Q: The site on this bacterial uridine kinase poses a mixed chemical problem: a cluster of arginines and tyrosines lies near a loop bearing both acidic and hydrophobic side chains. How does a 94-residue minibinder meet all of that?

Target sequence: MLPSPAAAGRRVFVGIDGVDGSGKTTFADALAASLQGPVVRVSIDGFHLPRRERYRQGRDSPRGFWEDSYDYGAFLRLVVEPLRPGGTGAYSCSSHDLDSDLPLAGPKFTAPELATVLVDGLFLHRPELAGVWDCSVFLDVSLETSCGRMALRDGSDPDPQARSNRRYVLGQKIYLSTCDPRSAAEIVVDNNDYQAPRVLWGSADEMPPAG

Starting binder: ELRLRPPTEADLAELRRYLRQGIDPIDIVEYYLRRLQSSSSDDDDDDARRFRRRRRAARAAASNVLALALAEAREKYPRDDPRVRAVLERLAAR

In silico complex, binder last:
């Protein structure tokens, strides 16, 4: 069961974690539409590090993808700190624009005091974000399914073993082995079939309609 | 000189979200102008290239939201407003 801001008397943070192509954005959007009360929707994809930083361990580095993709300091400063008790309530959904590679803070929004802060993204069970999530969901999708979905979405190679996937597949494997998000999450959803998502543990009452 | 597709319901919803929060439409225009100024080559950024379809769609959506926000700003402010003029000059230079 997802925490309620009304019951908690404060904003609650819910993380939607999973590998690329696991359906995080679709799941988070459907969940937001099903929740009663205000929702603050944020993606970690608004918080990339600059290109120079992202590739400091090499252009093809799996470890670089795992360690250097996102600016967690900016995410904590622009989203988490303002939305915790005693914070300003003024948050921004981005610190960096991946397309232009420019530091670009988005407009400041004011969040209601009893809102669900719903965040989707890669790597959400990493140590730098320990203690952020009141509840977390991990979308359990195989890397084979992931690569197949990514190929349809962006034209990448569907083979997980392809050289062009090395940085991303192996980087995500480092995350999975290091942080074990499947074990860490309060709710785990098998999302290998978009038409039949299945809760492996947690409450089915909390699962949004299939997107 | 924006090349625009017809706005979608998602584009309109995005603008309405900003306006409901009291965000000044001229701030929205300035944000999207900065966002759309990119000239970076995808050849140097595999991470950005990997999300190319989403990135192209995001730029098209950003152009639409910019145009909608500019219309709102021009209704709110006189034509000789310094910020409106600056924005129109940046658009004409593109």
């Amino acid at each position: 069961m997802l925490p309620s801001p009304a019951a908690a008397g404060r904003r609650v943070f819910v993380g939607i974690d999973g590998v690329d192509g696991s359906g995080k954005t679709t799941f988070a959007d459907a969940l937001a539409a099903s929740l009663q009360g205000p929702v603050v929707r944020v993606s970690i994809d608004g918080f990339h590090l600059p290109r120079r930083e992202r590739y400091r361990q090499g252009r093809d580095s799996p470890r670089g993808f795992w360690e250097d993709s996102y600016d967690y300091g900016a995410f904590l400063r622009l989203v988490v700190e303002p939305l915790r008790p005693g914070g300003t309530g003024a948050y921004s959904c981005s610190s960096h624009d991946l397309d232009s590679d420019l530091p670009l803070a988005g407009p400041k929004f004011t969040a209601p005091e009893l809102a669900t802060v719903l965040v989707d993204g890669l790597f959400l069970h990493r140590p730098e974000l320990a203690g952020v999530w009141d509840c977390s969901v991990f979308l359990d999708v195989s890397l084979e399914t992931s690569c197949g979905r990514m190929a349809l979405r962006d034209g990448s190679d569907p083979d997980p073993q392809a050289r062009s996937n090395r940085r991303y597949v192996l980087g995500q494997k480092i995350y999975l082995s290091t942080c074990d998000p499947r074990s860490a999450a309060e709710i785990v959803v098998d999302n290998n079939d978009y038409q039949a998502p299945r809760v492996l543990w947690g409450s089915a009452d909390e699962m949004p309609p299939a997107g | 000189e924006l090349r625009l597709r017809p706005p979608t319901e998602a584009d309109l919803a995005e603008l309405r979200r900003y306006l409901r929060q009291g965000i000044d439409p001229i701030d929205i225009v300035e944000y999207y102008l900065r966002r759309l100024q990119s000239s970076s080559s995808d050849d140097d950024d595999d991470d950005a290239r990997r999300f190319r379809r989403r990135r192209r769609a995001a730029r098209a959506a950003a152009s639409n939201v910019l145009a909608l926000a500019l219309a709102e700003a021009r209704e709110k402010y006189p034509r000789d407003d310094p910020r409106v003029r600056a924005v129109l000059e940046r658009l004409a230079a593109r």

A: Every structure and binding outcome here is a computed prediction, not an experimental measurement. At the start, the binder's first two helices lie against the target loop from Leu104 to Thr110. A run of binder aspartates leading into helix 3 faces target Arg51, Arg54, Tyr55 and Arg59, while arginines farther along that helix reach target Asp99. Each trial alters the best design so far, the incumbent, and is compared with it.

Q: I only have budget for variants that improve binding. Does p.Ile23Val + p.Arg55His qualify?

A: It qualifies; predicted binding rises sharply, and this becomes the incumbent. In the loop after helix 1, the smaller valine touches target Pro107 and Phe109 as isoleucine does. His55, in helix 3, gives up a salt bridge to target Asp99, while binder Asp44 gains one to target Arg59. These contacts don't readily explain so large a gain, and neither change can take sole credit.

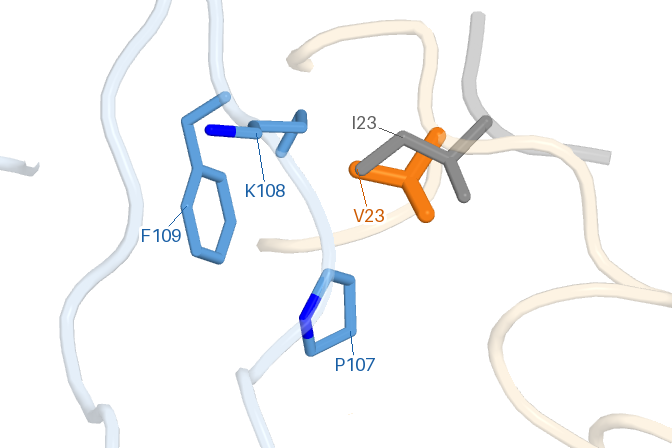
The change p.Ile23Val, with the old side chain gray, the new one orange, and target Pro107, Lys108 and Phe109 blue. These views use one predicted model apiece and draw its polar contacts as dashes; a bond that most other predictions lack is treated as absent in the text.

Q: Say we engineer p.Asp45Phe + p.Arg49Leu into the binder. Gain, loss, or no real change?

A: A large predicted loss, with no dependable placement on the target. In the incumbent, loop residue Asp45 pairs with target Arg54 and hydrogen-bonds to target Tyr55. Phenylalanine can do neither, which probably outweighs any relief from removing binder Arg49's positive charge near target Arg59.

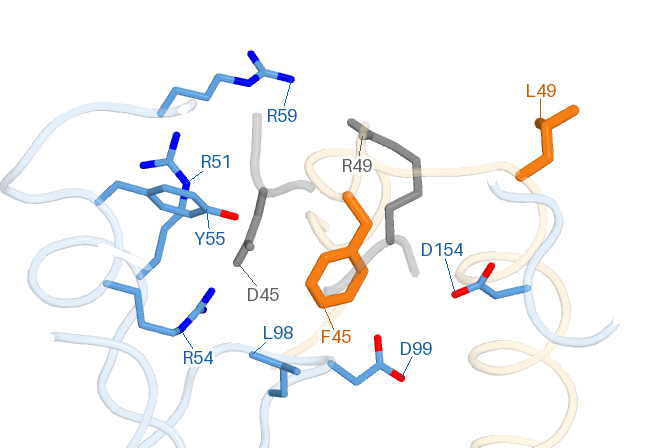
The changes p.Asp45Phe + p.Arg49Leu, laid onto the incumbent's pose near target Arg54, Tyr55 and Arg59.

Q: How would p.Tyr31Phe + p.Arg50Tyr change the binder's engagement with the target?

A: It weakens predicted engagement. In helix 2, Phe31 still lies along the target loop but loses Ala105. In helix 3, Tyr50 keeps contact with target Tyr168, yet trades arginine's hydrogen bonds to target Ser164 and Asn165 for one to Asp20. Either change could be responsible.

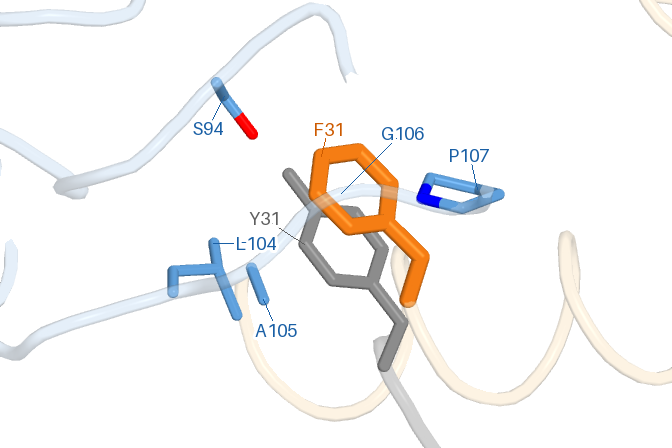
The change p.Tyr31Phe beside target Leu104, Ala105, Gly106 and Pro107.

Q: Does p.Tyr31Ser + p.Arg53Asn weaken or strengthen the association?

A: It greatly weakens the modelled association, leaving the bound arrangement uncertain. Serine is too small to replace a ring spanning target Leu104 to Pro107, and asparagine removes a helix 3 positive charge beside target Asp154. Both losses may matter.

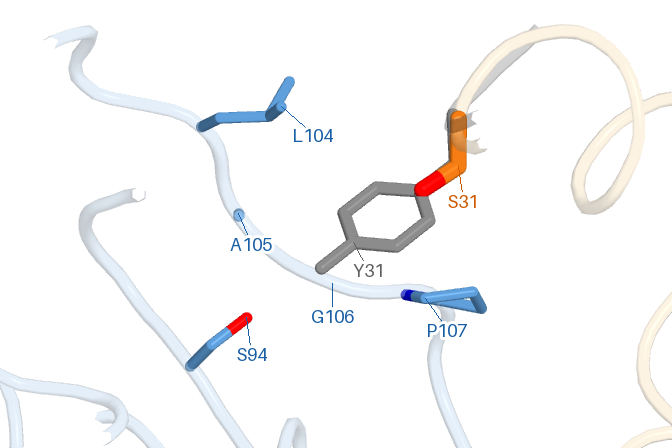
The change p.Tyr31Ser, laid onto the incumbent's pose beside target Leu104 to Pro107.

Q: Does p.Asp44Asn + p.Asp45Ile earn a place in my budget?

A: It doesn't; predicted binding falls steeply, and no reliable complex emerges. The incumbent's Asp44 forms salt bridges with target Arg51 and Arg59, and its Asp45 with target Arg54. Neutralizing both plausibly leaves that arginine cluster short of partners.

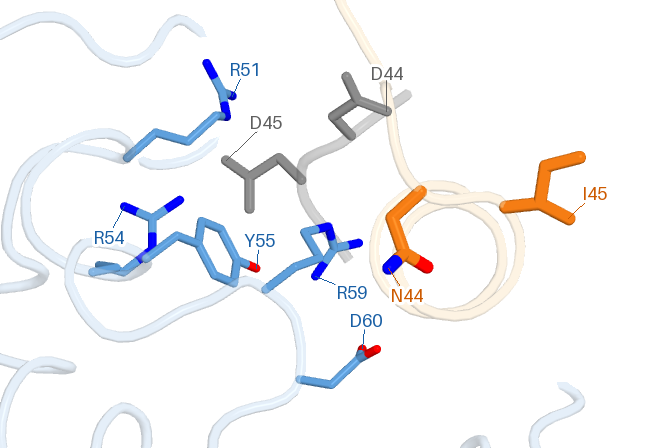
The changes p.Asp44Asn + p.Asp45Ile among target Arg51, Arg54, Tyr55 and Arg59.

Q: Suppose we introduce p.Tyr31Phe + p.Asp44Tyr. Gain, loss, or neither?

A: A predicted loss. This time Phe31 keeps all of tyrosine's packing partners. Tyr44 rests against target Arg59 and makes a backbone hydrogen bond there, but aspartate's salt bridges are gone. The missing charge is the likelier cause, though this trial doesn't isolate it.

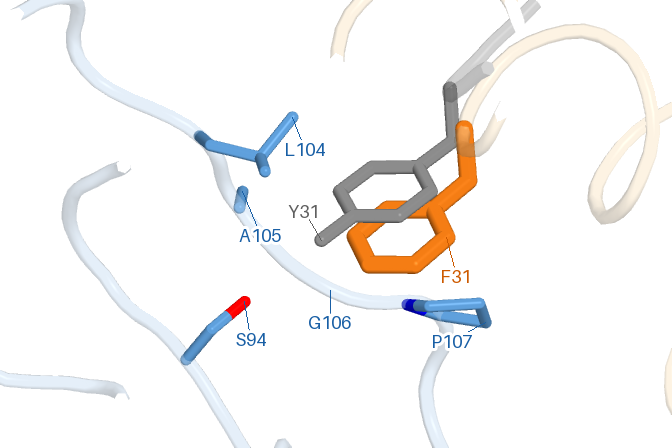
The change p.Tyr31Phe with target Ser94 and Leu104 to Pro107.

Q: What would p.Arg35Trp + p.Arg52Lys do to engagement?

A: It weakens computed engagement. In helix 2, Trp35 hydrogen-bonds to target Asp97 but loses arginine's salt bridge there and its contact with target Leu104. In helix 3, Lys52 still touches target Asp99, without the former salt bridge or hydrogen bond. Poorer pairing with the acidic loop is a reasonable explanation.

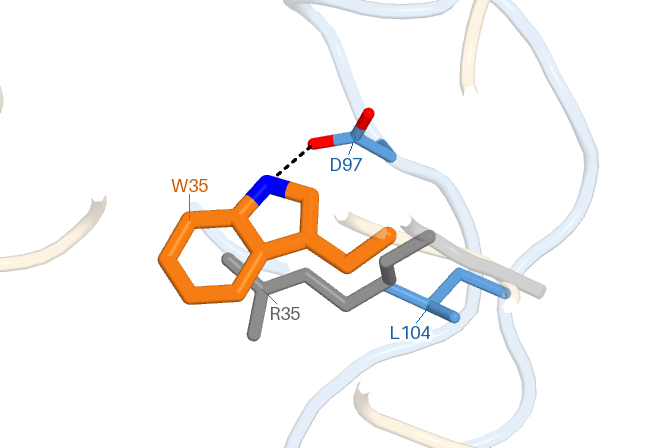
The change p.Arg35Trp beside target Asp97 and Leu104.

Q: Is the association weaker or stronger with p.Tyr31Trp + p.Asp44Ile?

A: Weaker, in the prediction. The larger ring finds no new partner and loses target Ala105. Ile44 stays against target Arg59 but cannot form salt bridges, suggesting again that mere contact is a poor substitute for charge there.

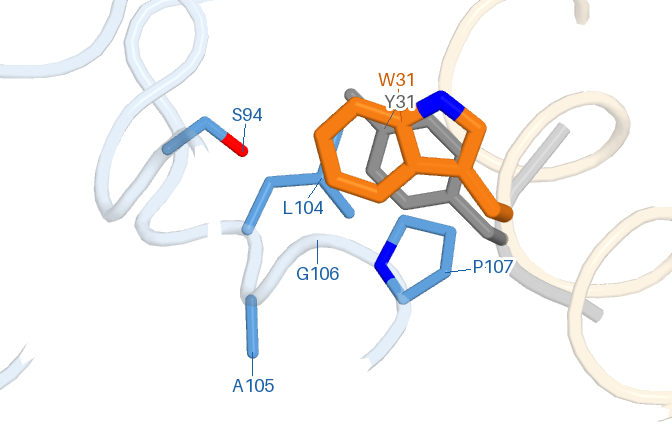
The change p.Tyr31Trp against target Leu104 to Pro107.

Q: Does p.Asp46Glu + p.Arg53Asp qualify as an improvement?

A: It doesn't; predicted binding goes down. At the start of helix 3, Glu46 keeps the backbone hydrogen bond to target Tyr55 but loses the salt bridge to target Arg59. Binder Asp53 leaves target Asp154 and only grazes Arg153. Putting an acid near Asp154 may be unfavorable, even though binder Arg49 now pairs with that residue.

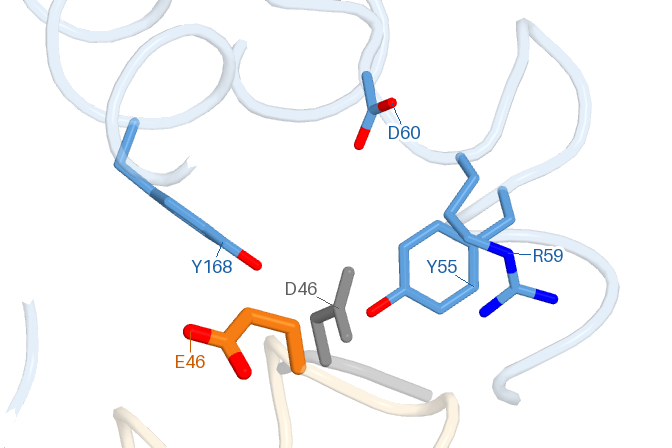
The change p.Asp46Glu among target Tyr55, Arg59, Asp60 and Tyr168.

Q: Say we build in p.Gln21Ile + p.Asp45Gln. Gain, loss, or no real change?

A: A large computed loss, with the binder's position unresolved. The incumbent's Gln21, in helix 1, touches target Phe109. Glutamine at binder position 45 could still hydrogen-bond, but has no charge to offer target Arg54. That fits the earlier Asp45 replacements, although Ile21 may contribute.

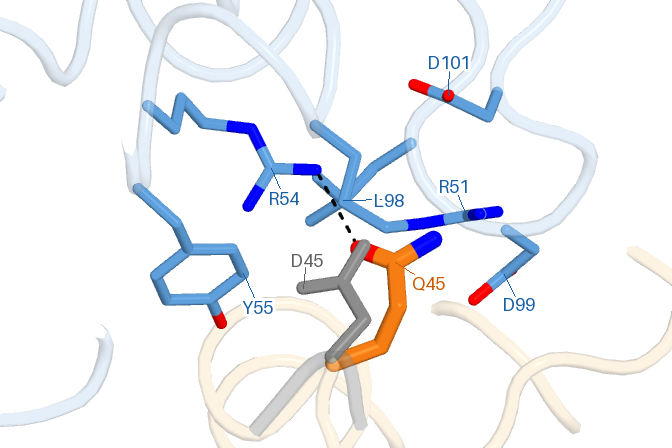
The change p.Asp45Gln near target Arg51, Arg54 and Tyr55.

Q: How would p.Tyr18Glu + p.Asp45Glu affect engagement?

A: It greatly weakens predicted engagement, and no trustworthy bound structure results. Glu45 keeps the charge, but its extra length may spoil the fit to target Arg54 and Tyr55. Alternatively, the damage may come from helix 1, where an acid replaces the ring resting on target Pro107 and Phe109.

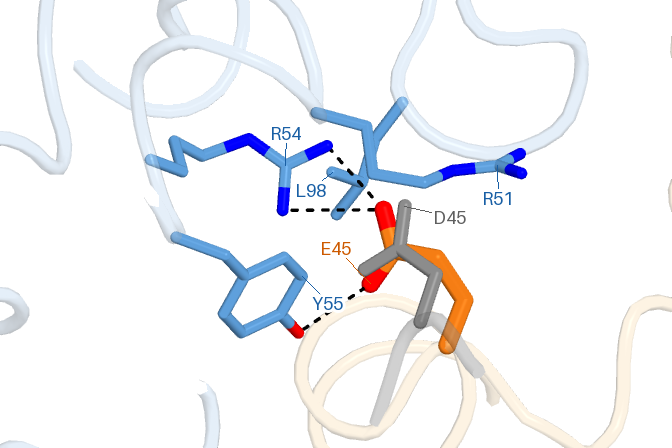
The change p.Asp45Glu near target Arg51, Arg54, Tyr55 and Leu98.

Q: Does p.Tyr31Phe + p.Ala48Asp weaken or strengthen the association?

A: It weakens it severely in the prediction, which cannot place the binder with confidence. Ala48, in helix 3, sits against target Leu98, a poor neighbor for a larger, charged group. Other variants carrying Phe31 keep a defined interface, so suspicion falls mainly on Asp48.

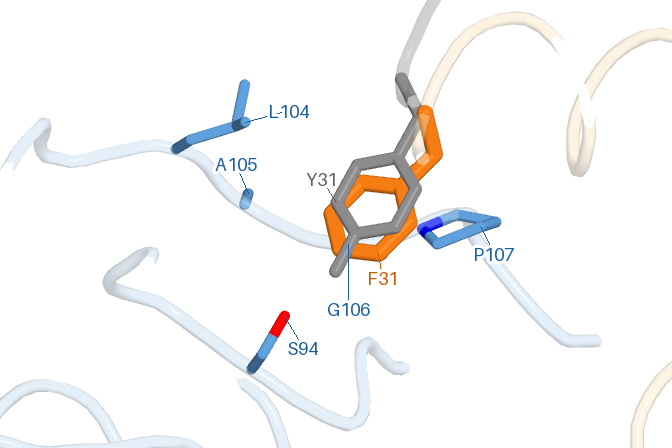
The change p.Tyr31Phe alongside target Leu104 to Pro107.

Q: Would p.Val23Ala + p.Phe51Trp qualify for my budget?

A: It qualifies; predicted binding goes up, making this the new incumbent. Ala23 keeps target Phe109 and releases Pro107, which binder Ile28 now touches. In helix 3, Trp51 covers target Asp99 as well as phenylalanine's partner, Leu98. Binder Gln21 also gains a hydrogen bond between its backbone and that of target Thr110. The broader ring, a resettled loop, or both could explain the gain.

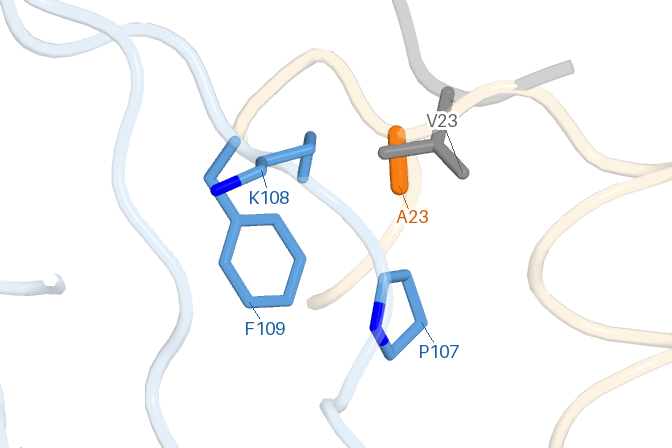
The change p.Val23Ala beside target Pro107, Lys108 and Phe109.

Q: Say we engineer in p.Arg17Gly + p.Gln21Ala. Gain, loss, or neither?

A: No real change is predicted, so the incumbent stays. Position 17, in helix 1, has no lasting target contact before or after. Ala21 preserves both the contact with target Phe109 and the backbone bond to Thr110, which apparently don't need glutamine's side chain.

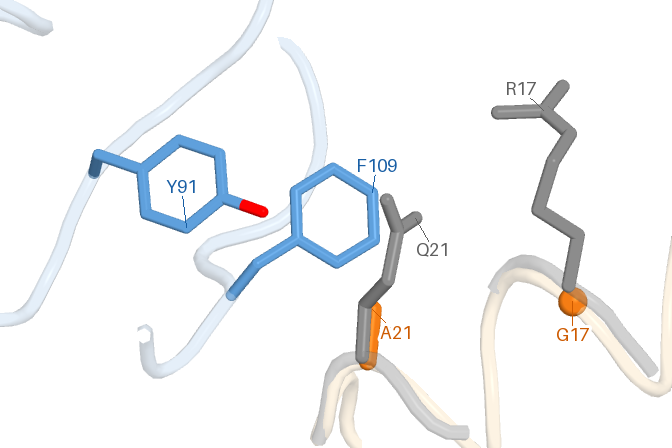
The changes p.Arg17Gly + p.Gln21Ala with target Tyr91 and Phe109.

Q: How would p.Arg35Lys + p.Ser39Glu change engagement?

A: It leaves modelled engagement about the same and isn't carried forward. Lys35 retains the salt bridge to target Asp97 and the contact with Leu104, as a long, positive side chain might. Binder loop position 39 goes from no steady contact to just brushing target Asp99 and Ser100.

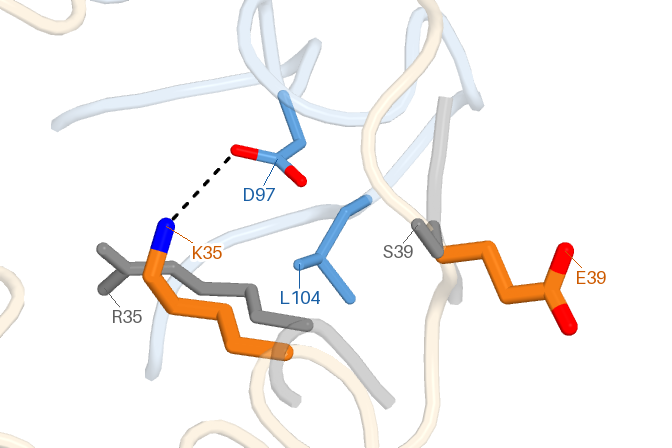
The changes p.Arg35Lys + p.Ser39Glu with target Asp97 and Leu104.

Q: Does p.Ile28Tyr + p.Asp44Ser weaken or strengthen the association?

A: It weakens the predicted association. In helix 2, Tyr28 hardly meets target Pro107, against which isoleucine packs. Ser44 swaps the salt bridge with target Arg59 for a backbone hydrogen bond. Lost packing and lost charge could each contribute.

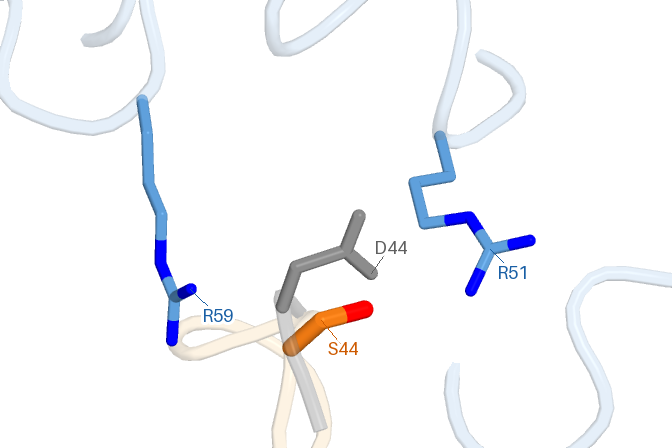
The change p.Asp44Ser near target Arg51 and Arg59.

Q: On the same budget rule, does p.Arg35Lys + p.Asp46Pro qualify?

A: It doesn't; predicted binding is essentially flat, and the incumbent stands. Lys35 again pairs with target Asp97. Pro46 exchanges aspartate's hydrogen bonds to target Tyr55 and Tyr168 for packing against target Tyr55 and Arg59. Proline often fits at the start of a helix, which may explain the tolerance.

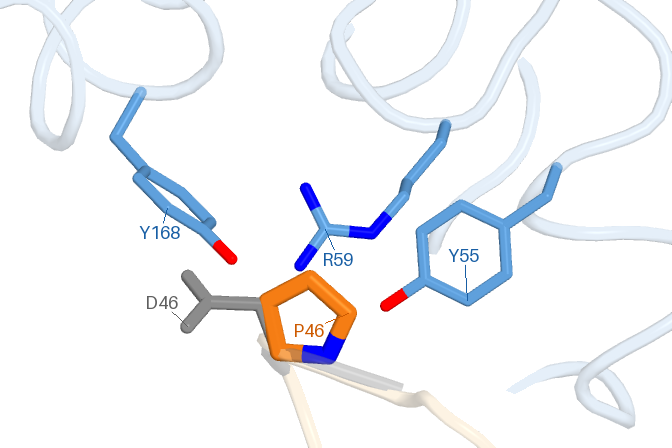
The change p.Asp46Pro among target Tyr55, Arg59 and Tyr168.

Q: Suppose we make p.Ile28Ala + p.Arg50Ala. Gain, loss, or no real change?

A: A large predicted loss, without a convincing bound arrangement. The incumbent's Ile28 rests on target Pro107, while its Arg50 lies against target Tyr168 and hydrogen-bonds to Asn165 and the Ser164 backbone. Trimming both to methyl groups probably loosens separate parts of the interface at once.

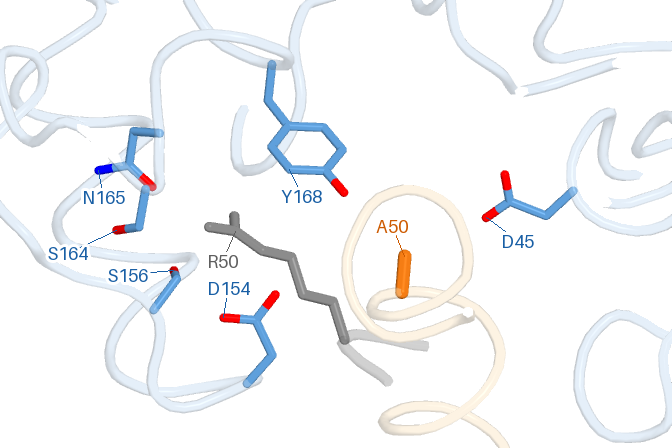
The change p.Arg50Ala, laid onto the incumbent's pose near target Ser164, Asn165 and Tyr168.

Q: Which design comes out best overall?

A: The one carrying p.Ile23Ala + p.Phe51Trp + p.Arg55His relative to the start. Its predicted binding is far better than the starting binder's, and its interface is modelled with confidence.

Final binder: ELRLRPPTEADLAELRRYLRQGADPIDIVEYYLRRLQSSSSDDDDDDARRWRRRHRAARAAASNVLALALAEAREKYPRDDPRVRAVLERLAAR

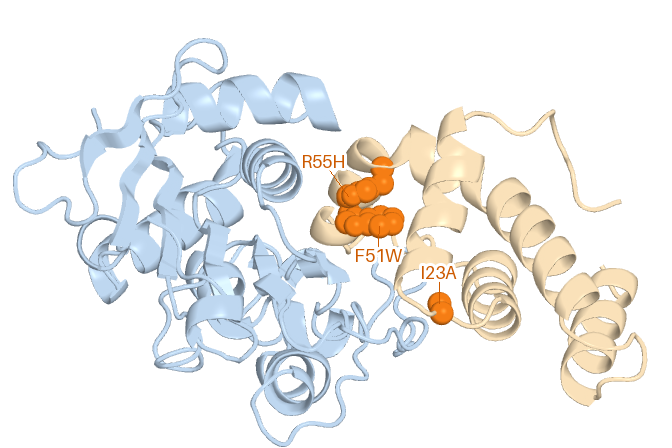
The whole final complex, with the target pale blue, the binder pale orange, and side chains that differ from the start as orange spheres.

Q: So what does this target want from a binder?

A: The changes come in pairs, so lessons about single positions are inferences. Above all, the predictions favor acids facing the target's arginine cluster: binder Asp44 for target Arg59, and binder Asp45 for target Arg54 and Tyr55. Every variant replacing Asp44 fares worse, and every one replacing Asp45 far worse, even with glutamate. Binder Asp47, never varied, links target Arg54, Tyr55, Arg167 and Tyr168.

For the target's acidic loop residues, the predictions favor positive partners: arginine or lysine at binder position 35 for Asp97, and arginine at 52 for Asp99. They also favor keeping binder Arg50, with its reach and hydrogen-bond donors, beside target Ser164, Asn165 and Tyr168.

On the hydrophobic stretch, the favored design sets Tyr31 along target Leu104 to Pro107, Ile28 on target Pro107, and Tyr18 and a small residue at 23 on target Phe109. Binder Ala48 and Trp51 cover target Leu98. Binder positions 17, 21, 39 and 46 show some latitude. The predictions argue against neutralizing binder positions 44 and 45, putting acids at 18, 48 or 53, and cutting back the side chains at 28, 31 and 50.